Student: The target is the toxin RelE, from Pseudomonadota.

Target sequence: MHIISKRSLRAFWAVHPGSANALLHWHTTVQHAEATDFSALKSVFNTVDWVKGYVVFDVGGNKYRIVADVVFRSQTVFIKHVFTHKEYDSWKP

Starting binder sequence: NMEIEAVRRIIEGLPPSWRSDGMKILYLMEDSIKAGQREDMRELITELRNQIEELGDKAPPGFIEALKQMVSITRNAL

Modelled complex:
Amino acid sequence: MHIISKRSLRAFWAVHPGSANALLHWHTTVQHAEATDFSALKSVFNTVDWVKGYVVFDVGGNKYRIVADVVFRSQTVFIKHVFTHKEYDSWKP
Amino acid sequence: NMEIEAVRRIIEGLPPSWRSDGMKILYLMEDSIKAGQREDMRELITELRNQIEELGDKAPPGFIEALKQMVSITRNAL
Repeated sequence: MHIISKRSLRAFWAVHPGSANALLHWHTTVQHAEATDFSALKSVFNTVDWVKGYVVFDVGGNKYRIVADVVFRSQTVFIKHVFTHKEYDSWKP
Repeated sequence: NMEIEAVRRIIEGLPPSWRSDGMKILYLMEDSIKAGQREDMRELITELRNQIEELGDKAPPGFIEALKQMVSITRNAL
């Protein structure tokens, strides 16, 4: 799937350097996933969740959250937020 | 902005699944322009051009028109 954009990941790990390997692994995994619907996506990321129209990924053993809009028809993932789990717990969708 | 509202009206006239997809793209375009995120804006332009080519006649004409207008709006905001 195409990810817009890796900039969001770079901006996050510039502040949270320990996140870089986990976020890069997530990026590579999604880039190769080719999931056609949410069920297919959940088979790749078994902890992925659907929250108020967003797709929410657990990254780095629950340390981080990626909030995305996904357009399955075009195989595109739009990164909306990259959070620590603490930031995510305070986030109001 | 009259250009963004024109695109929104086109998207709102689409069949339900195309309207949902179009609105996700429109919101990303608006957010990237408002935040001045030039890398996100350039990647969006590339992706929308790829979708216009790949979808062709498989998409409603209004969806293709909305993508073309979003390319133009995003380019002009760079």

Every structure here, like every gain, loss or lack of change, is computed rather than measured.

The first trial changes the binder's lysine 24 to threonine. The lysine, in helix 2, rests against the target's Asp69 and Val71 and hydrogen bonds to the backbone of Val70. Will the target be bound less tightly?

Tutor: Yes, much less tightly, by prediction. The variant has no reliable placement on the target. Threonine is probably too short to reach that backbone, and its branched side chain suits a helix poorly. Lysine stays.

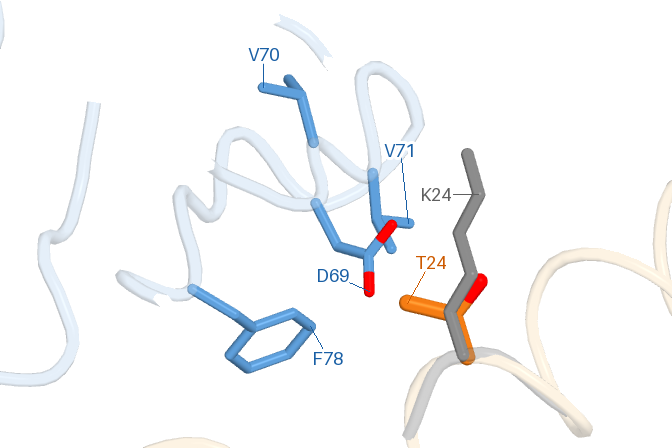
Lysine 24 to threonine, overlaid on the earlier pose, with the old side chain gray, the new one orange and target Asp69, Val70, Val71 and Phe78 blue. Only one of the repeated predictions is pictured each time, with dashes for its possible hydrogen bonds; only those that persist from model to model count as bonds in the text.

Student: Binder Ser17, in helix 2, hydrogen bonds to target Arg73. Should serine 17 to glutamate be considered a downgrade from the running best?

Tutor: Yes, a large predicted downgrade, and the binding geometry becomes uncertain. Glutamate could in principle pair with arginine, but it may be too long for a spot that serine fits.

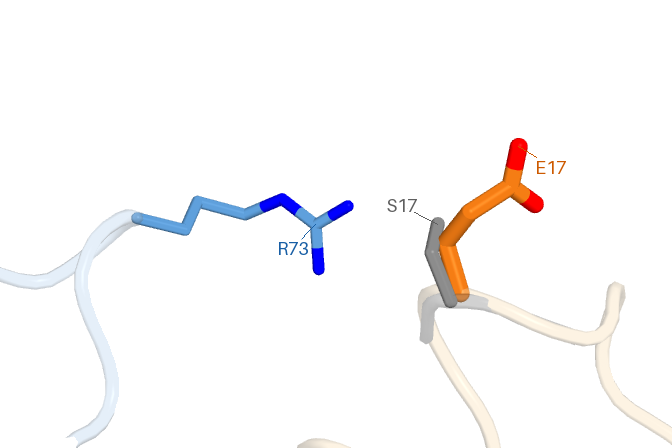
Serine 17 to glutamate, overlaid on the earlier pose beside target Arg73.

Student: Binder Glu53, in helix 3, has no steady contact with the target. Is the glutamate 53 to lysine variant worse at binding than the running best?

Tutor: No, it is predicted to be better, and it becomes the running best. The lysine makes no lasting contact either, and binder Glu43 stops touching target Ile4. The contacts do not explain the gain.

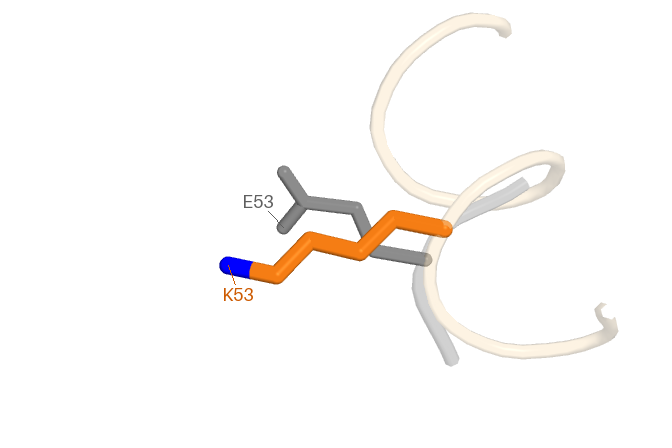
Glutamate 53 to lysine, with no target residue near enough to draw.

Student: Binder Gln37, in a loop, lies against target Arg7 and hydrogen bonds to it. Is glutamine 37 to aspartate likely to make the binder stickier?

Tutor: No, it is expected to be far less sticky. Asp37 still touches Arg7 and forms a salt bridge with target Arg10, but the binder shifts. Its Ser17 gains a backbone hydrogen bond to target Arg73, while its Lys24 gives up target Val70 and Val71, now touching Phe78 and pairing with Asp69 by charge. The shorter side chain may pull the binder out of a better arrangement.

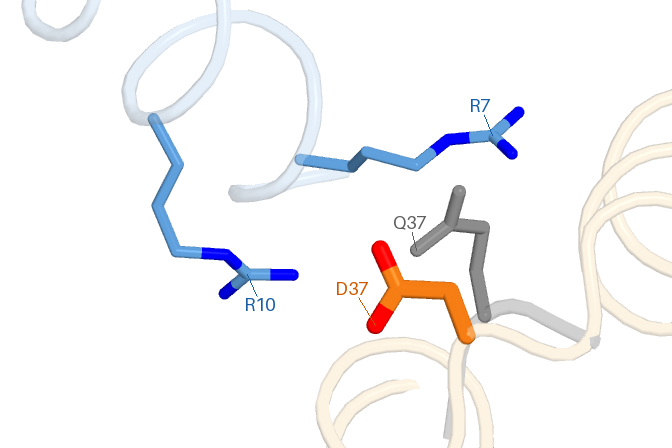
Glutamine 37 to aspartate near target Arg7 and Arg10, with the old binder overlaid on the new pose.

Student: Binder Leu44, in helix 3, only grazes target Ile4. Any binding benefit from leucine 44 to alanine?

Tutor: None. It is a serious predicted liability, leaving no trustworthy model of the complex. So slight a contact hardly accounts for that; the leucine's bulk may instead hold the binder's own helices in position.

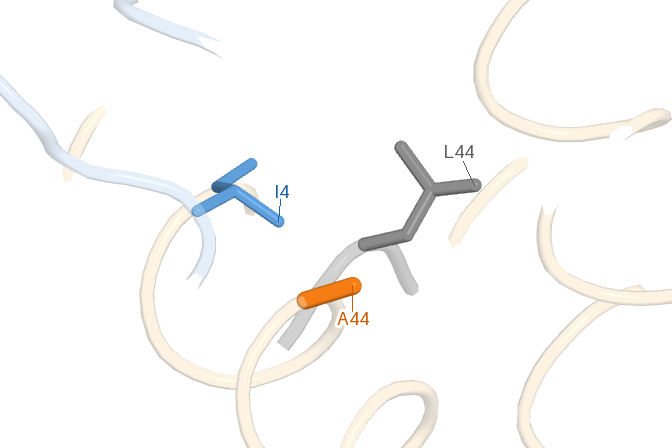
Leucine 44 to alanine beside target Ile4.

Student: Binder Asp21, in helix 2, touches target Val71 and forms a salt bridge with Arg73. Does the aspartate 21 to asparagine variant bind more tightly than the running best?

Tutor: No, far less tightly in the predictions, which cannot settle where it sits. Asparagine has nearly the same shape but no charge, suggesting that the attraction to Arg73 matters.

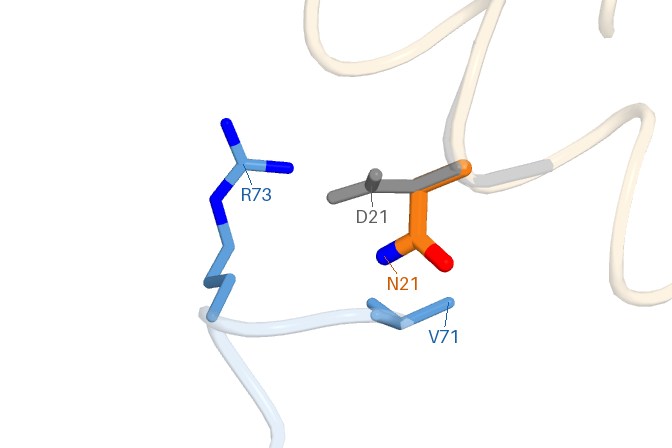
Aspartate 21 to asparagine, overlaid on the earlier pose near target Val71 and Arg73.

Student: Binder Asp40, in helix 3, hydrogen bonds to target Ser5 and lies against Arg7 in a salt bridge. Will the target be bound less tightly after changing aspartate 40 to glutamine?

Tutor: Yes, computed binding is much weaker, and no dependable pose emerges. Glutamine is neutral and longer, so it gives up the salt bridge and probably misplaces the hydrogen bond too.

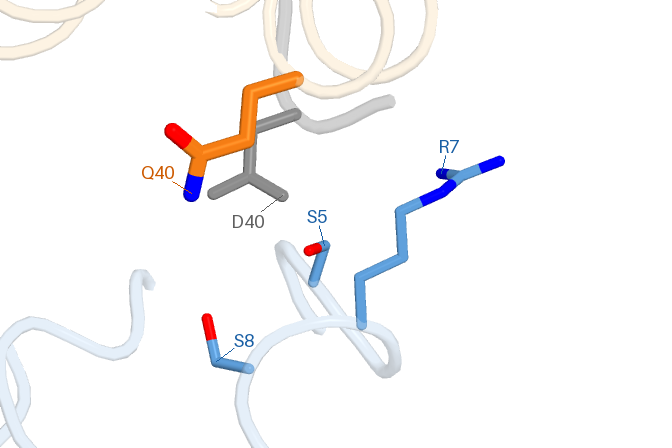
Aspartate 40 to glutamine with target Ser5, Arg7 and Ser8.

Student: Back at binder Asp21, with its contacts to target Val71 and Arg73, should aspartate 21 to leucine count as a downgrade?

Tutor: Yes, a steep predicted downgrade, with the binder's position left in doubt. Leucine might suit the nonpolar valine, but like asparagine it offers Arg73 no negative charge, which is the likely problem.

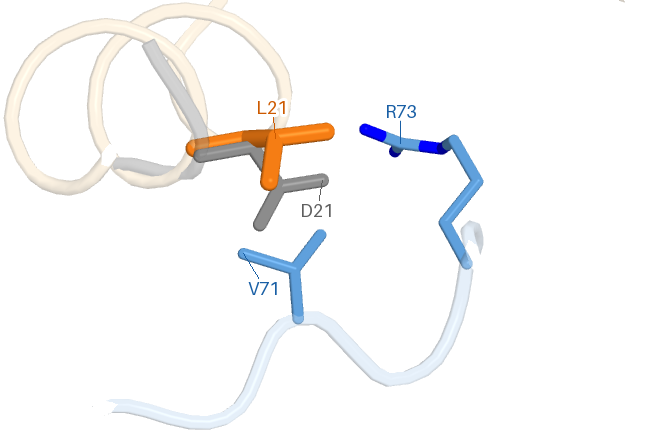
Aspartate 21 to leucine, overlaid on the earlier pose near target Val71 and Arg73.

Student: Binder Glu39, in helix 3, leans on target Arg7 and forms a salt bridge with Arg10. Is the glutamate 39 to arginine variant worse at binding?

Tutor: Yes, it is predicted to be far worse, with no convincing fit to the target. A bulky positive side chain beside two target arginines probably repels them. The running best still carries only the replacement at position 53.

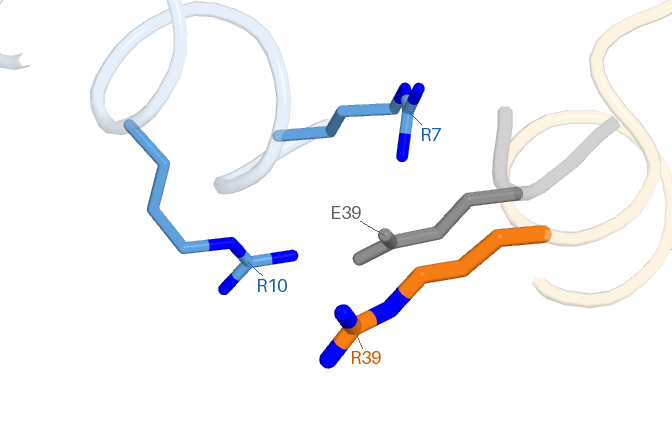
Glutamate 39 to arginine beside target Arg7 and Arg10.

Student: Binder Glu47, in helix 3, touches target Ile4 and hydrogen bonds to Thr76. Is glutamate 47 to tyrosine likely to make the binder stickier?

Tutor: Yes, much stickier by prediction, and this becomes the running best. Tyr47 lies across target Ile4, Ser74, Thr76 and Phe78 and hydrogen bonds to Ser74, while binder Gln51 loses its contacts with that serine. The ring probably covers this largely nonpolar strand surface better than a charged group can, with the hydroxyl suiting its polar edge.

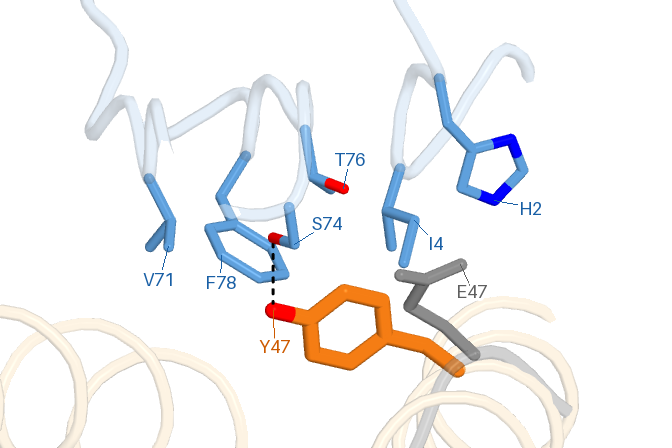
Glutamate 47 to tyrosine among target His2, Ile4, Val71, Ser74, Thr76 and Phe78.

Student: With Tyr47 in place, binder Asp21 still meets target Val71 and Arg73. Any binding benefit from aspartate 21 to leucine on this background?

Tutor: None. It is again a large predicted liability. This time there is a pose, but a shifted one, with Leu21 against target Val71 and Phe78 and no bridge to Arg73. Binder Lys24 trades its hold on target Val70 and Val71 for Phe78 and a salt bridge with Asp69. Binder Leu28 reaches target Ile4, but binder Asp31 loses its salt bridge with target Lys80. The new contacts apparently cannot repay the lost polar ones, so aspartate stays.

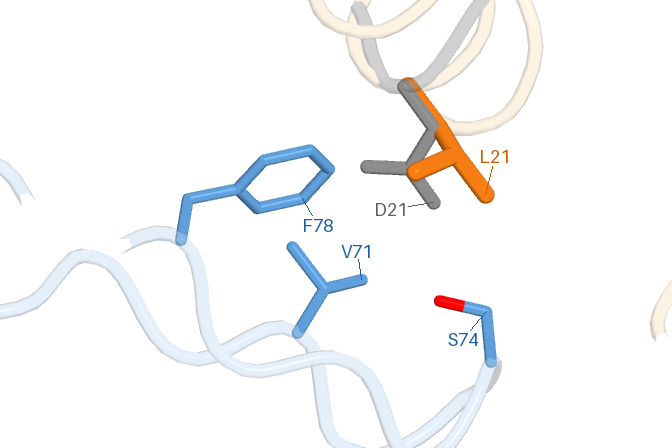
Aspartate 21 to leucine near target Val71, Ser74 and Phe78, with the old binder overlaid on the new pose.

Student: Binder Leu28, in helix 2, sits against target Phe78. Does the leucine 28 to phenylalanine variant bind more tightly than the running best?

Tutor: Yes, more tightly as modelled, and the replacement is carried forward. Phe28 keeps the contact with Phe78 and also reaches target Ile4. The larger ring likely fills out the same nonpolar patch that binder Tyr47 covers.

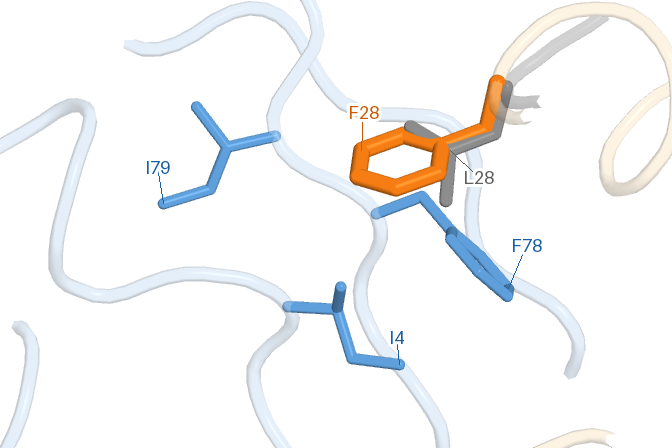
Leucine 28 to phenylalanine with target Ile4, Phe78 and Ile79.

Student: Binder Gln37 still touches and hydrogen bonds to target Arg7. Will the target be bound less tightly after changing glutamine 37 to glutamate?

Tutor: No, about equally tightly by prediction, so glutamine stays. Glu37 remains against Arg7 and swaps the hydrogen bond for a salt bridge. Since negative charge is tolerated here, aspartate's trouble may have been its shorter reach, although that trial used an earlier running best.

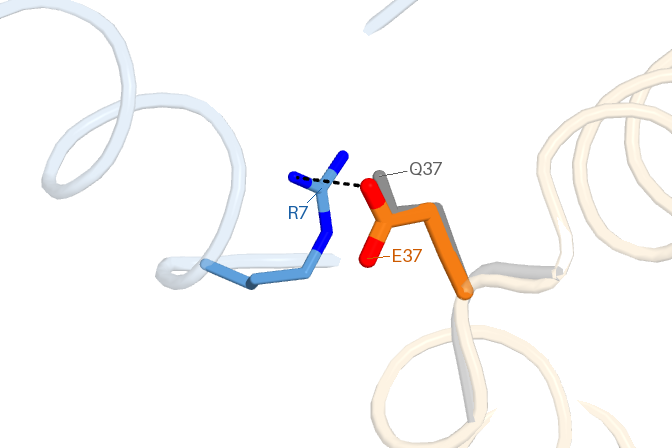
Glutamine 37 to glutamate beside target Arg7.

Student: Binder Arg49, in helix 3, makes no consistent contact with the target. Should arginine 49 to glutamate be considered a downgrade?

Tutor: No, it is essentially a lateral move in the predictions and is not kept. Glutamate does not engage the target either, which is probably why reversing the charge matters so little.

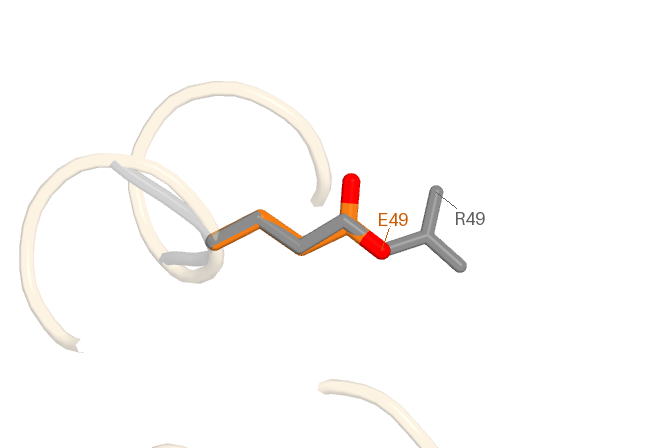
Arginine 49 to glutamate, with no target residue close enough to show.

Student: Binder Glu39 still lies against target Arg7 and pairs with Arg10. Is the glutamate 39 to asparagine variant worse at binding than the running best?

Tutor: No, predicted binding is about equivalent, and glutamate stays. Asn39 touches Arg7 but loses the salt bridge, so that bridge appears dispensable in this design.

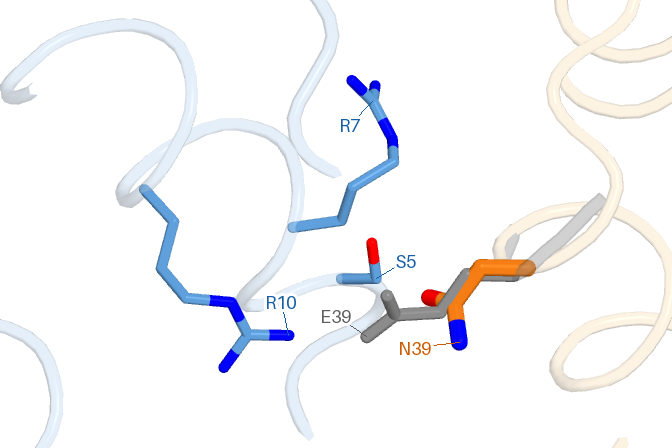
Glutamate 39 to asparagine with target Ser5, Arg7 and Arg10.

Student: At that same position beside target Arg7 and Arg10, is glutamate 39 to leucine likely to make the binder stickier?

Tutor: No, stickiness is expected to be about unchanged, and the running best stands. Leucine also rests on Arg7 without a salt bridge. Both neutral side chains are tolerated, which fits the idea that arginine's positive charge did the damage, though the stronger predicted interface may now also cushion changes.

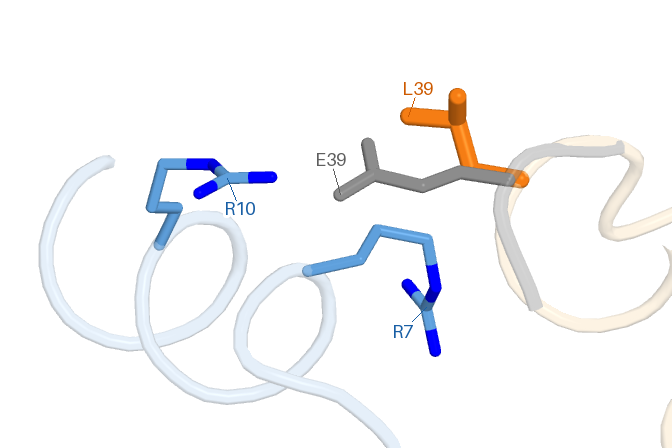
Glutamate 39 to leucine beside target Arg7 and Arg10.

Student: Binder Phe28 contacts target Ile4 and Phe78. Does the phenylalanine 28 to tyrosine variant bind more tightly than the running best?

Tutor: No, about as tightly by prediction, so phenylalanine stays. Tyr28 touches the same residues, and binder Glu43 picks up a contact with target Ser5. The ring seems to do the work, with the hydroxyl adding little.

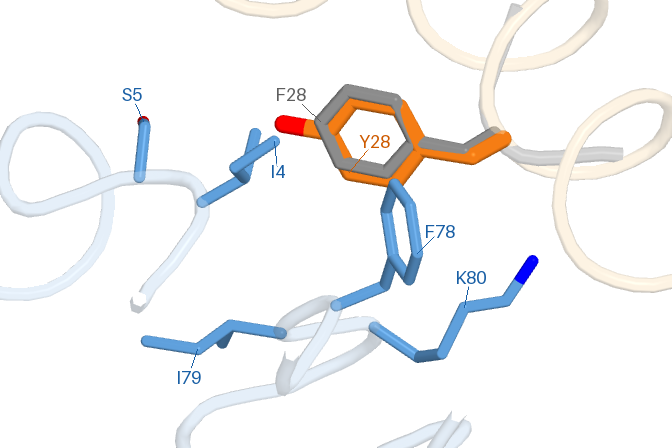
Phenylalanine 28 to tyrosine among target Ile4, Ser5, Phe78, Ile79 and Lys80.

Student: Which design is best overall?

Tutor: The one combining glutamate 53 to lysine, glutamate 47 to tyrosine and leucine 28 to phenylalanine. It is predicted to bind far better than the start, with a confidently modelled interface.

Its sequence is: NMEIEAVRRIIEGLPPSWRSDGMKILYFMEDSIKAGQREDMRELITYLRNQIKELGDKAPPGFIEALKQMVSITRNAL

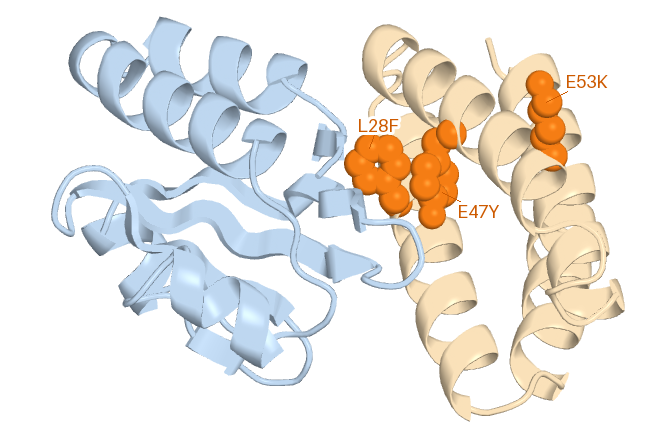
The final complex, with the target pale blue, the binder pale orange and the side chains that differ from the start as orange spheres.

Student: What does this target want from a binder?

Tutor: The predictions favor aromatic rings over the target's Ile4 and Phe78: tyrosine at binder position 47, where it also hydrogen bonds to target Ser74, and phenylalanine or tyrosine at 28.

Around that patch, they favor polar side chains of suitable length and charge. The binder's small Ser17 and negative Asp21 meet target Arg73, its long Lys24 reaches the backbone of target Val70, and its Asp40 engages target Ser5 and Arg7. Binder position 37 takes glutamine or glutamate, while 39 accepts glutamate, asparagine or leucine. Leucine at 44 and lysine at 53 are also favored, for reasons the contacts do not reveal.

They disfavor removing the charge at binder position 21, glutamine at 40, glutamate at 17, shorter side chains at 24, 37 or 44, and an arginine at 39 facing the target's own arginines.